A nanobody against a four helix bundle protein

A lone phenylalanine marks the helical site considered here, in the company of a tyrosine, two leucines and several charged side chains. The target is a four helix bundle protein, possibly a single domain of it, and the binder is a nanobody of 116 residues. The structures are models, and every effect on binding described here comes from a calculation on the interface, not from an experiment.

Target sequence: MAMRKDQIPDNKFTLPLDARELALYTRQITKNAKVFDLEIDASLPGQLRATADRIFFDIFGANDLRLDKPNEREERFKLQRHAVRLCTVLLAEIDMAKASYHLSGKRCSFWGNTVRDIRQRCRDWHESDAKRAKAL

Starting nanobody: EVKLVESGGGLVQPGGSLRLSCAASGSIYRLTPMGWYRQTPGKQRDLVADIFRSGITNYGDSVKGRFTISRDNTKNTVYLQMNSLKPEDTAVYYCYGAGLLRPEYWGQGTQVTVSS

Backbone model:
Amino acid sequence: MAMRKDQIPDNKFTLPLDARELALYTRQITKNAKVFDLEIDASLPGQLRATADRIFFDIFGANDLRLDKPNEREERFKLQRHAVRLCTVLLAEIDMAKASYHLSGKRCSFWGNTVRDIRQRCRDWHESDAKRAKAL
Amino acid sequence: EVKLVESGGGLVQPGGSLRLSCAASGSIYRLTPMGWYRQTPGKQRDLVADIFRSGITNYGDSVKGRFTISRDNTKNTVYLQMNSLKPEDTAVYYCYGAGLLRPEYWGQGTQVTVSS
């Protein structure tokens, strides 16, 4: 998994790379003690990281499963739907972080909008795969 | 190296329209969001509009219903259609692009002037 932005070809499917970056961004900001003071809440930063990681893992795993094999297709779809649900959970966790810490409105808006972007792209990916699977 | 190149600014009468474009060139083909901020002298830059790869958009309150942002992901280009322009829309409009774990990228700015 050596997906660096300078190594992406000219194709348009970047969702796994962007989900990876969301997970890394979430790790970066939740370990910043000036923003996430562990004296206030020691557990929420870990929950944020775990949820963002799982979104990436589900998207990465789904992309590795073949659409043209029924067993793999069923699991691929489950992972896509689970990633969508976890994006919604992450938005709730970000809202809780905003309420619990003194996060800037710009940071929360950017972070949350990025999660919404990934969620919608994952929904679109699932819908596209479902249409393609009907043609198999 | 990434460059953001704006075009489409100028002078227009109140009630008129302008269309701005911003093309991102270079190795950053995953900018999300991309969009526009504007600035009048002595004030901070205010969000005009931005758009994510999914098509999710955000607008500043003062431009909702009058401005429309769109993007062509195959060209990493965003467009801002500005209708019903008012003198209050006079500003330097900066294209910007952002992303997780990346610095913000800004264009050089293009002047929009709305006056009789």

Numbering is sequential along each chain and follows no antibody scheme. At the outset, the nanobody's CDR1 loop reaches the target's Asp18 and Phe110, CDR2 lies along the stretch from Asn113 to Arg121, and CDR3 meets Glu21, Leu22, Leu24 and Tyr25. All mutations are in the nanobody. Each design is made from, and compared with, the best so far, called the working design.

Design 1. Together, p.Arg30Lys in CDR1 and p.Arg53Lys, p.Ser54Asp and p.Asn58Lys in CDR2 are predicted to impair binding severely. Beforehand, Arg30 forms salt bridges with the target's Asp18 and Glu21, and Ser54 hydrogen bonds to its Asp117. The variant cannot be placed reliably on the target. An aspartate facing Asp117 could be repelled, but the four mutations cannot be judged separately, and none is kept.

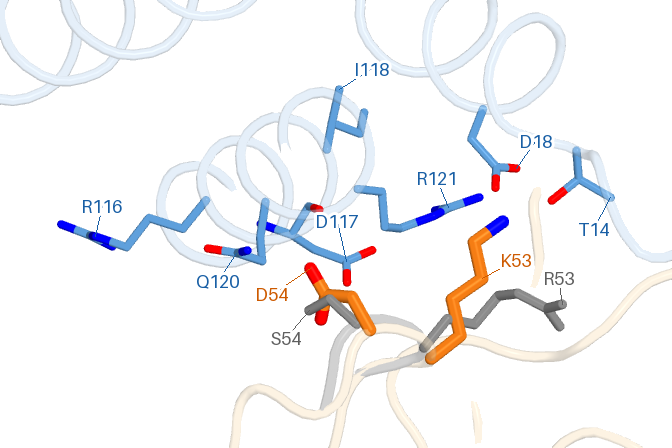
The mutations p.Ser54Asp and p.Arg53Lys are laid onto the earlier pose near Asp117 and Arg121, with old side chains gray, new ones orange and target residues blue. These views use one predicted model apiece and draw its polar contacts as dashes; a bond that most other predictions lack is treated as absent in the text.

Design 2. With p.Leu101His in CDR3, predicted affinity falls sharply. Leu101 rests against the target's Glu21, Leu24 and Tyr25, whereas the histidine variant has no dependable binding geometry. A flat, polar imidazole is probably a poor replacement for an aliphatic group on this largely nonpolar patch. The leucine stays.

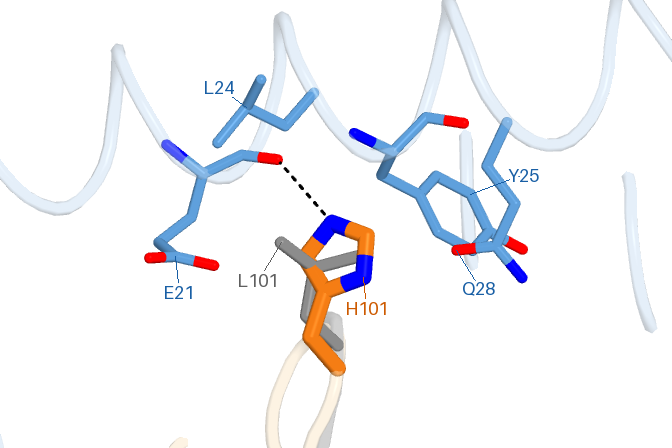
The site of p.Leu101His is shown with the target's Glu21, Leu24 and Tyr25.

Design 3. The combination of p.Arg53Trp in CDR2 and p.Leu101Phe in CDR3 is expected to give a weaker binder. Trp53 still lies against the target's Arg121, without the former proximity of two positive charges, and its backbone hydrogen bonds to Asp117. Phe101 keeps the leucine's three partners. The nanobody shifts, perhaps to accommodate the larger rings, but the contacts alone do not explain the loss. Both mutations are dropped.

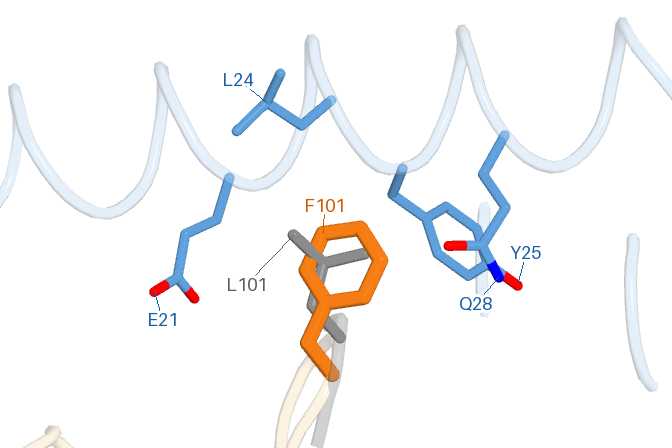
The mutation p.Leu101Phe appears beside the target's Glu21, Leu24 and Tyr25.

Design 4. When p.Ser54Asn in CDR2 accompanies p.Arg102Lys in CDR3, predicted binding is greatly reduced. The original serine bonds to the target's Asp117, and the arginine pairs with its Glu21. Although the replacements preserve polarity and charge, respectively, they differ in shape and reach, and no convincing complex emerges. Either could be responsible, and neither is retained.

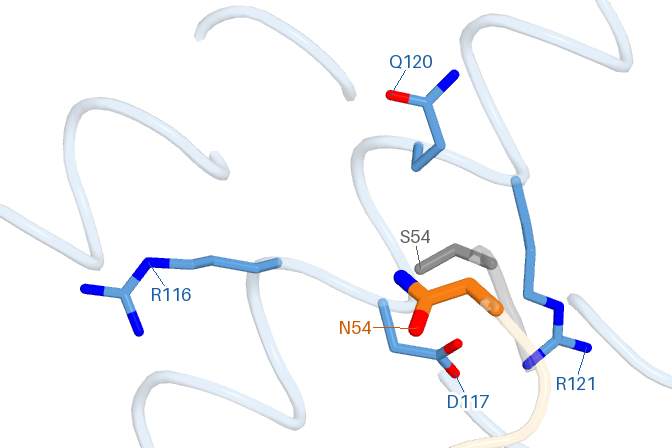
The target's Asp117, Gln120 and Arg121 are drawn around p.Ser54Asn.

Design 5. Pairing p.Ser54Arg in CDR2 with p.Leu100Ile in CDR3 causes a large fall in predicted affinity. In the working design, Leu100 touches both sides of the site, including the target's Leu22, Tyr25, Phe110 and Thr114. The variant's position is uncertain. Isoleucine branches closer to the backbone and may fit differently, while arginine needs much more room than serine. The pair is discarded.

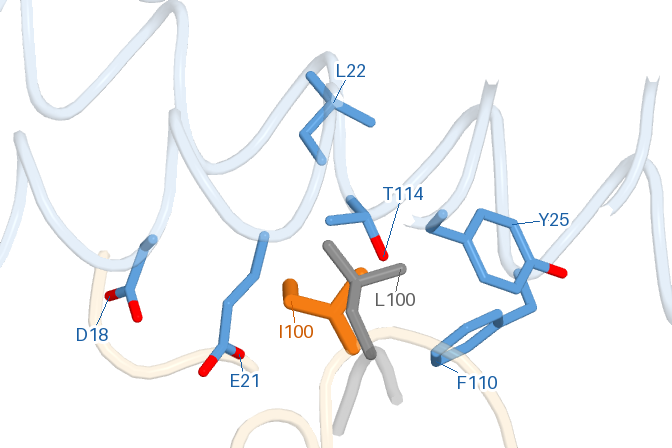
Laid onto the earlier pose, p.Leu100Ile is seen among the target's Leu22, Tyr25, Phe110 and Thr114.

Design 6. On its own, p.Ser54Asn in CDR2 is predicted to impair binding severely. Ser54 nestles against the target's Asp117, Gln120 and Arg121, bonding to Asp117 through both backbone and side chain. With asparagine there is again no trustworthy model, so this mutation could account for design 4 without any contribution from position 102. The space seems too tight for a larger residue, and serine remains.

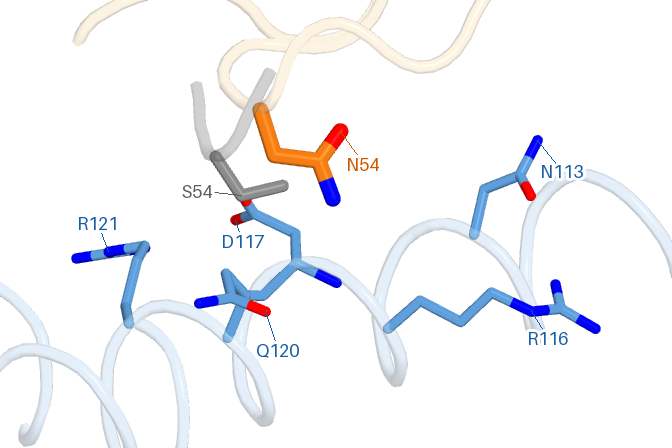
The mutation p.Ser54Asn is shown near the target's Arg116, Asp117, Gln120 and Arg121.

Design 7. After p.Ser54Gly, at the same CDR2 position, predicted binding is essentially unchanged. Glycine gives up the side-chain contacts but preserves the backbone hydrogen bond to the target's Asp117. The nanobody's Ile56 meanwhile trades contact with Arg116 for contact with Asp117. Small size therefore appears to matter more here than the hydroxyl group. With no gain, the working design keeps its serine.

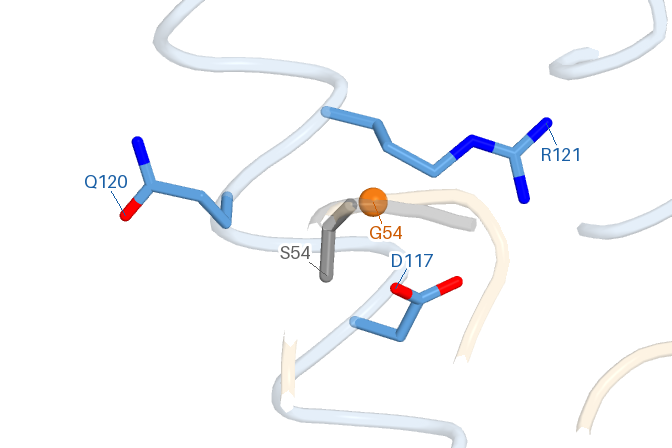
The target's Asp117, Gln120 and Arg121 accompany p.Ser54Gly.

Design 8. A nanobody carrying p.Asn58Leu in CDR2 is expected to be a much weaker binder. Asn58 only grazes the target's Asn113, yet the leucine variant lacks a credible bound arrangement. A hydrophobic group may be unwelcome beside that amide, although so slight a contact does not explain so large an effect. The mutation is set aside.

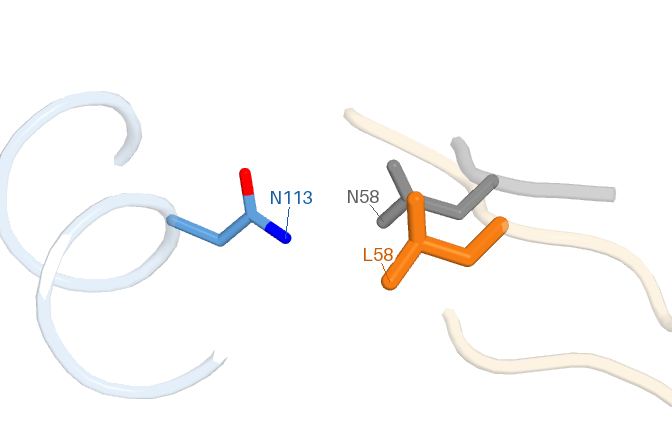
The mutation p.Asn58Leu is drawn with the target's Asn113.

Design 9. With p.Pro33Ala in CDR1, predicted affinity rises. Alanine meets the target's Phe110, as proline did, and the other differences lie around it. The nanobody's Phe52 gains contacts with Phe110 and Thr114, and the backbone of Arg53 bonds to Asp117, while Arg30 loses Thr14 and its salt bridge to Asp18. Removing the proline ring plausibly lets CDR2 settle closer to the helix. This becomes the working design.

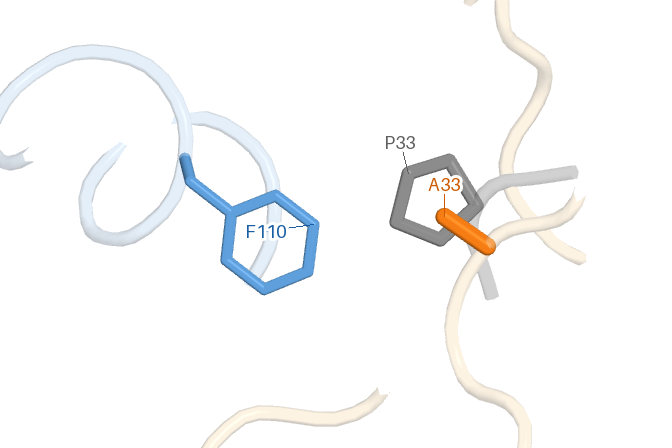
The mutation p.Pro33Ala is shown next to the target's Phe110.

Design 10. Predicted binding is drastically reduced by p.Arg30Tyr in CDR1 together with p.Leu100Trp in CDR3. By now Arg30 has no persistent partner, whereas Leu100 sits among the target's Leu22, Tyr25, Phe110 and Thr114. The variant cannot be positioned with confidence. Crowding by the bulky indole is a reasonable, though unproven, explanation. Neither mutation goes forward.

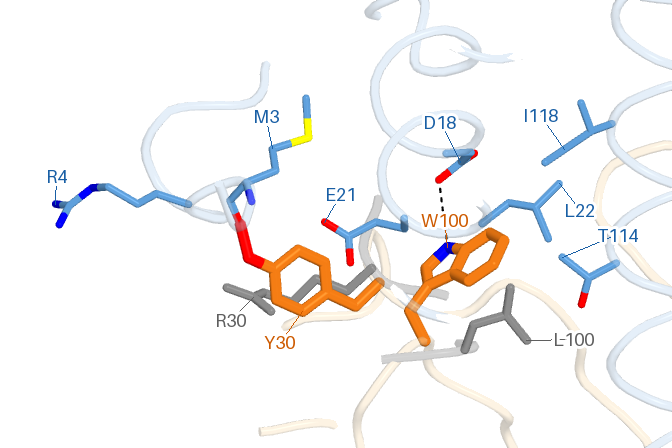
The mutations p.Leu100Trp and p.Arg30Tyr appear with target residues including Asp18, Glu21, Leu22 and Thr114.

Design 11. The single CDR3 mutation p.Leu100Ala is predicted to impair binding. Of the leucine's four target partners, alanine reaches only Tyr25, and faintly. The nanobody moves, and its Leu101 leaves Leu24 for Leu22 and Thr114, as though filling the vacancy. Ala33 loses Phe110, and Arg102 loses its salt bridge to Glu21. Leu100 thus seems both to fill a hydrophobic hollow and to hold the loops in register, and it is retained.

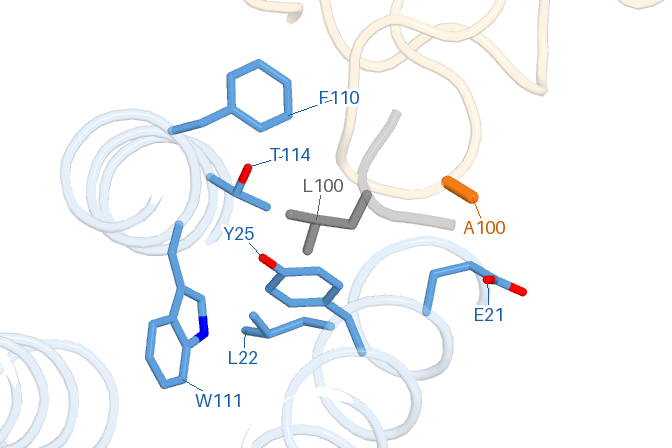
The target's Leu22, Tyr25, Phe110 and Thr114 surround p.Leu100Ala.

Design 12. Combining p.Asn58Gly in CDR2 with p.Gly99Ser in CDR3 yields what is expected to be a stronger binder. Position 58 surrenders the hydrogen bond it has by now formed with the target's Asn113. Ser99, replacing a glycine that merely brushed Phe110, bonds to Glu21. The backbone of the nanobody's Leu100 also bonds to Glu21, and Thr32 comes against Asp18. Hydrogen-bond donors suit a carboxylate and may explain the gain, though neither mutation is tested alone. Both enter the working design.

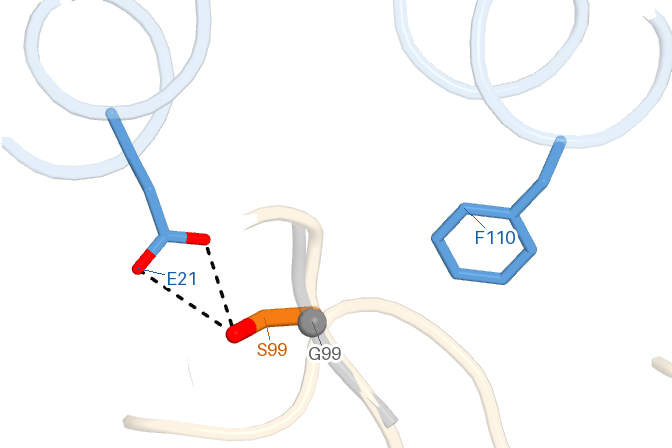
The mutation p.Gly99Ser is shown with the target's Glu21 and Phe110.

Design 13. Predicted affinity falls with p.Tyr29Asp in CDR1 and p.Ile56Leu in CDR2. Asp29 forms a salt bridge with the target's Lys12, in place of the tyrosine's contact with Leu17. Leu56 keeps Asn113 but loses Arg116, the nanobody shifts, and its Phe52 parts from Thr114. A peripheral ion pair apparently fails to repay the lost packing. The working design stands.

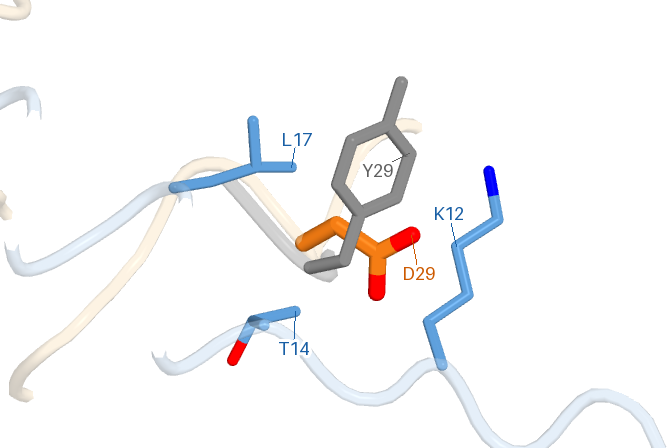
The mutation p.Tyr29Asp appears near the target's Lys12, Thr14 and Leu17.

Design 14. The set of p.Ile56Thr in CDR2 with p.Ala98Gly, p.Leu100Glu and p.Leu101Phe in CDR3 is predicted to impair binding profoundly. Before mutation, Ala98 touches the target's Phe110, and the hydrophobic surroundings of Leu100 include Trp111. No reliable complex is obtained afterward. Burying a carboxylate there, close to the target's Glu21, would probably be costly, but the other three mutations may contribute. All are abandoned.

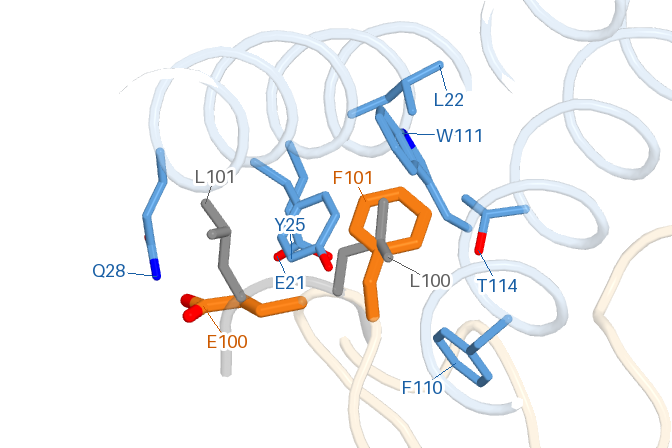
Laid onto the earlier pose, p.Leu101Phe and p.Leu100Glu are drawn with the target's Glu21, Leu22, Tyr25, Phe110 and Trp111.

Design 15. With the adjacent CDR2 mutations p.Phe52Tyr and p.Arg53His, predicted binding is reduced. Tyr52 retains the target's Phe110, Asn113, Thr114 and Asp117 as partners. His53 keeps the backbone bond to Asp117 but lacks the salt bridge that Arg53 now makes with Asp18. The nanobody shifts, breaking contacts from Thr32 to Asp18, Ala33 to Phe110 and Leu100 to Glu21. Histidine may be too short and too weakly charged for this position. Neither mutation is adopted.

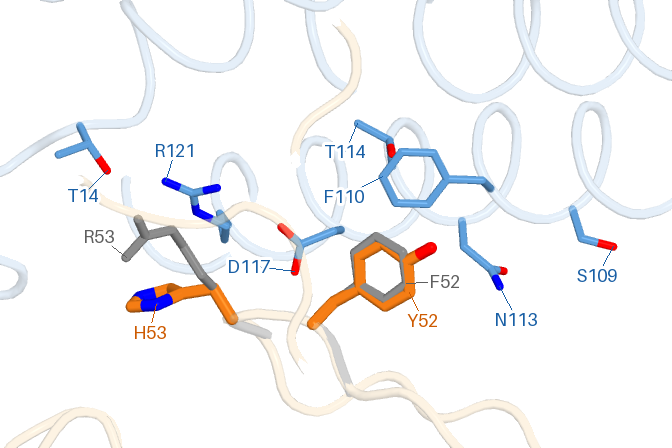
The mutations p.Phe52Tyr and p.Arg53His are shown with the target's Phe110, Asn113, Asp117 and Arg121.

Design 16. Taken together, p.Arg53Lys, p.Ile56Leu and p.Gly58Asn in CDR2 and p.Glu104Lys in CDR3 are predicted to improve binding. Lys53 preserves the salt bridge to the target's Asp18 and adds a hydrogen bond to Thr14, though it remains near the positive Arg121. The restored Asn58 bonds to Asn113 again. Leu56 makes only light contacts, position 104 has no steady partner before or after, and the Leu100 backbone bond to Glu21 is lost. The added hydrogen bonds may outweigh these losses, but no single mutation can be credited. All four join the working design.

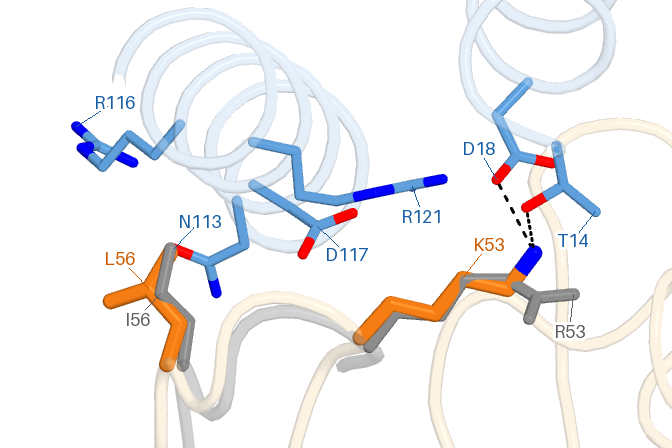
The target's Thr14, Asp18, Asn113, Asp117 and Arg121 are drawn around p.Arg53Lys and p.Ile56Leu.

Design 17. Introducing p.Ile28Pro, p.Tyr29Phe and p.Ala33Val in CDR1 with p.Phe52Tyr in CDR2 leaves predicted binding about the same. Positions 28 and 29 engage the target little, if at all, in either form. Val33 still meets the target's Phe110, and Tyr52 keeps its neighbors apart from Thr114. Ala98 loses Phe110, while Leu100 regains its backbone bond to Glu21. These small exchanges seem to cancel, and the working design is unaltered.

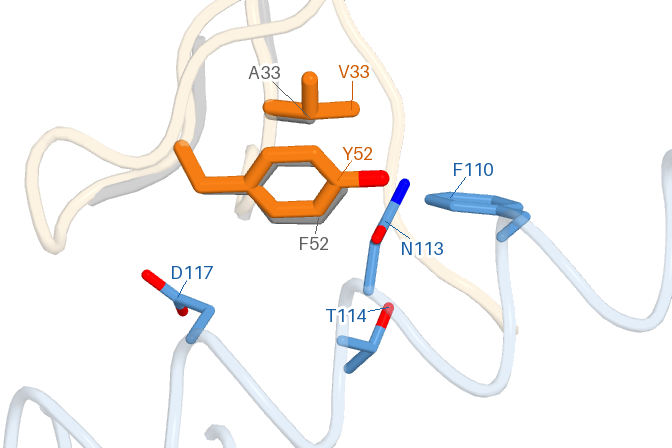
The mutations p.Phe52Tyr and p.Ala33Val appear beside the target's Phe110, Asn113, Thr114 and Asp117.

The best nanobody overall is design 16, with a confidently modelled interface and far better predicted binding than the start. Its net mutations are p.Pro33Ala, p.Arg53Lys, p.Ile56Leu, p.Gly99Ser and p.Glu104Lys.

Final nanobody: EVKLVESGGGLVQPGGSLRLSCAASGSIYRLTAMGWYRQTPGKQRDLVADIFKSGLTNYGDSVKGRFTISRDNTKNTVYLQMNSLKPEDTAVYYCYGASLLRPKYWGQGTQVTVSS

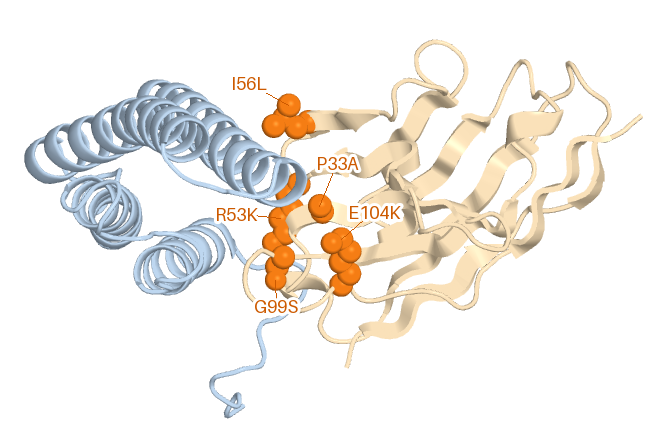
The final complex shows the target in pale blue and the nanobody in pale orange, with side chains that differ from the start as orange spheres.

For this target, the predictions favor a closely fitted nonpolar center. The nanobody's Leu100 fills the hollow formed by the target's Leu22, Tyr25, Phe110, Trp111 and Thr114, and Leu101 covers Leu24 and Tyr25. Phe110 is further enclosed by an aromatic residue at nanobody position 52 and small hydrophobic residues at 33 and 98, with alanine preferred to proline at 33.

Around that center, the predictions favor partners for the target's acidic residues: a long cationic side chain at 53 for Asp18, serine at 99 for Glu21, and serine or glycine at 54, whose backbone bonds to Asp117. Asparagine at 58 complements Asn113. The support for positions 53 and 99 comes only from combined mutations. The predictions argue against anything larger than serine at 54, leucine at 58, histidine at 101 and alanine at 100. Every other replacement of either CDR3 leucine also belongs to a design with lower predicted affinity, so both are best preserved.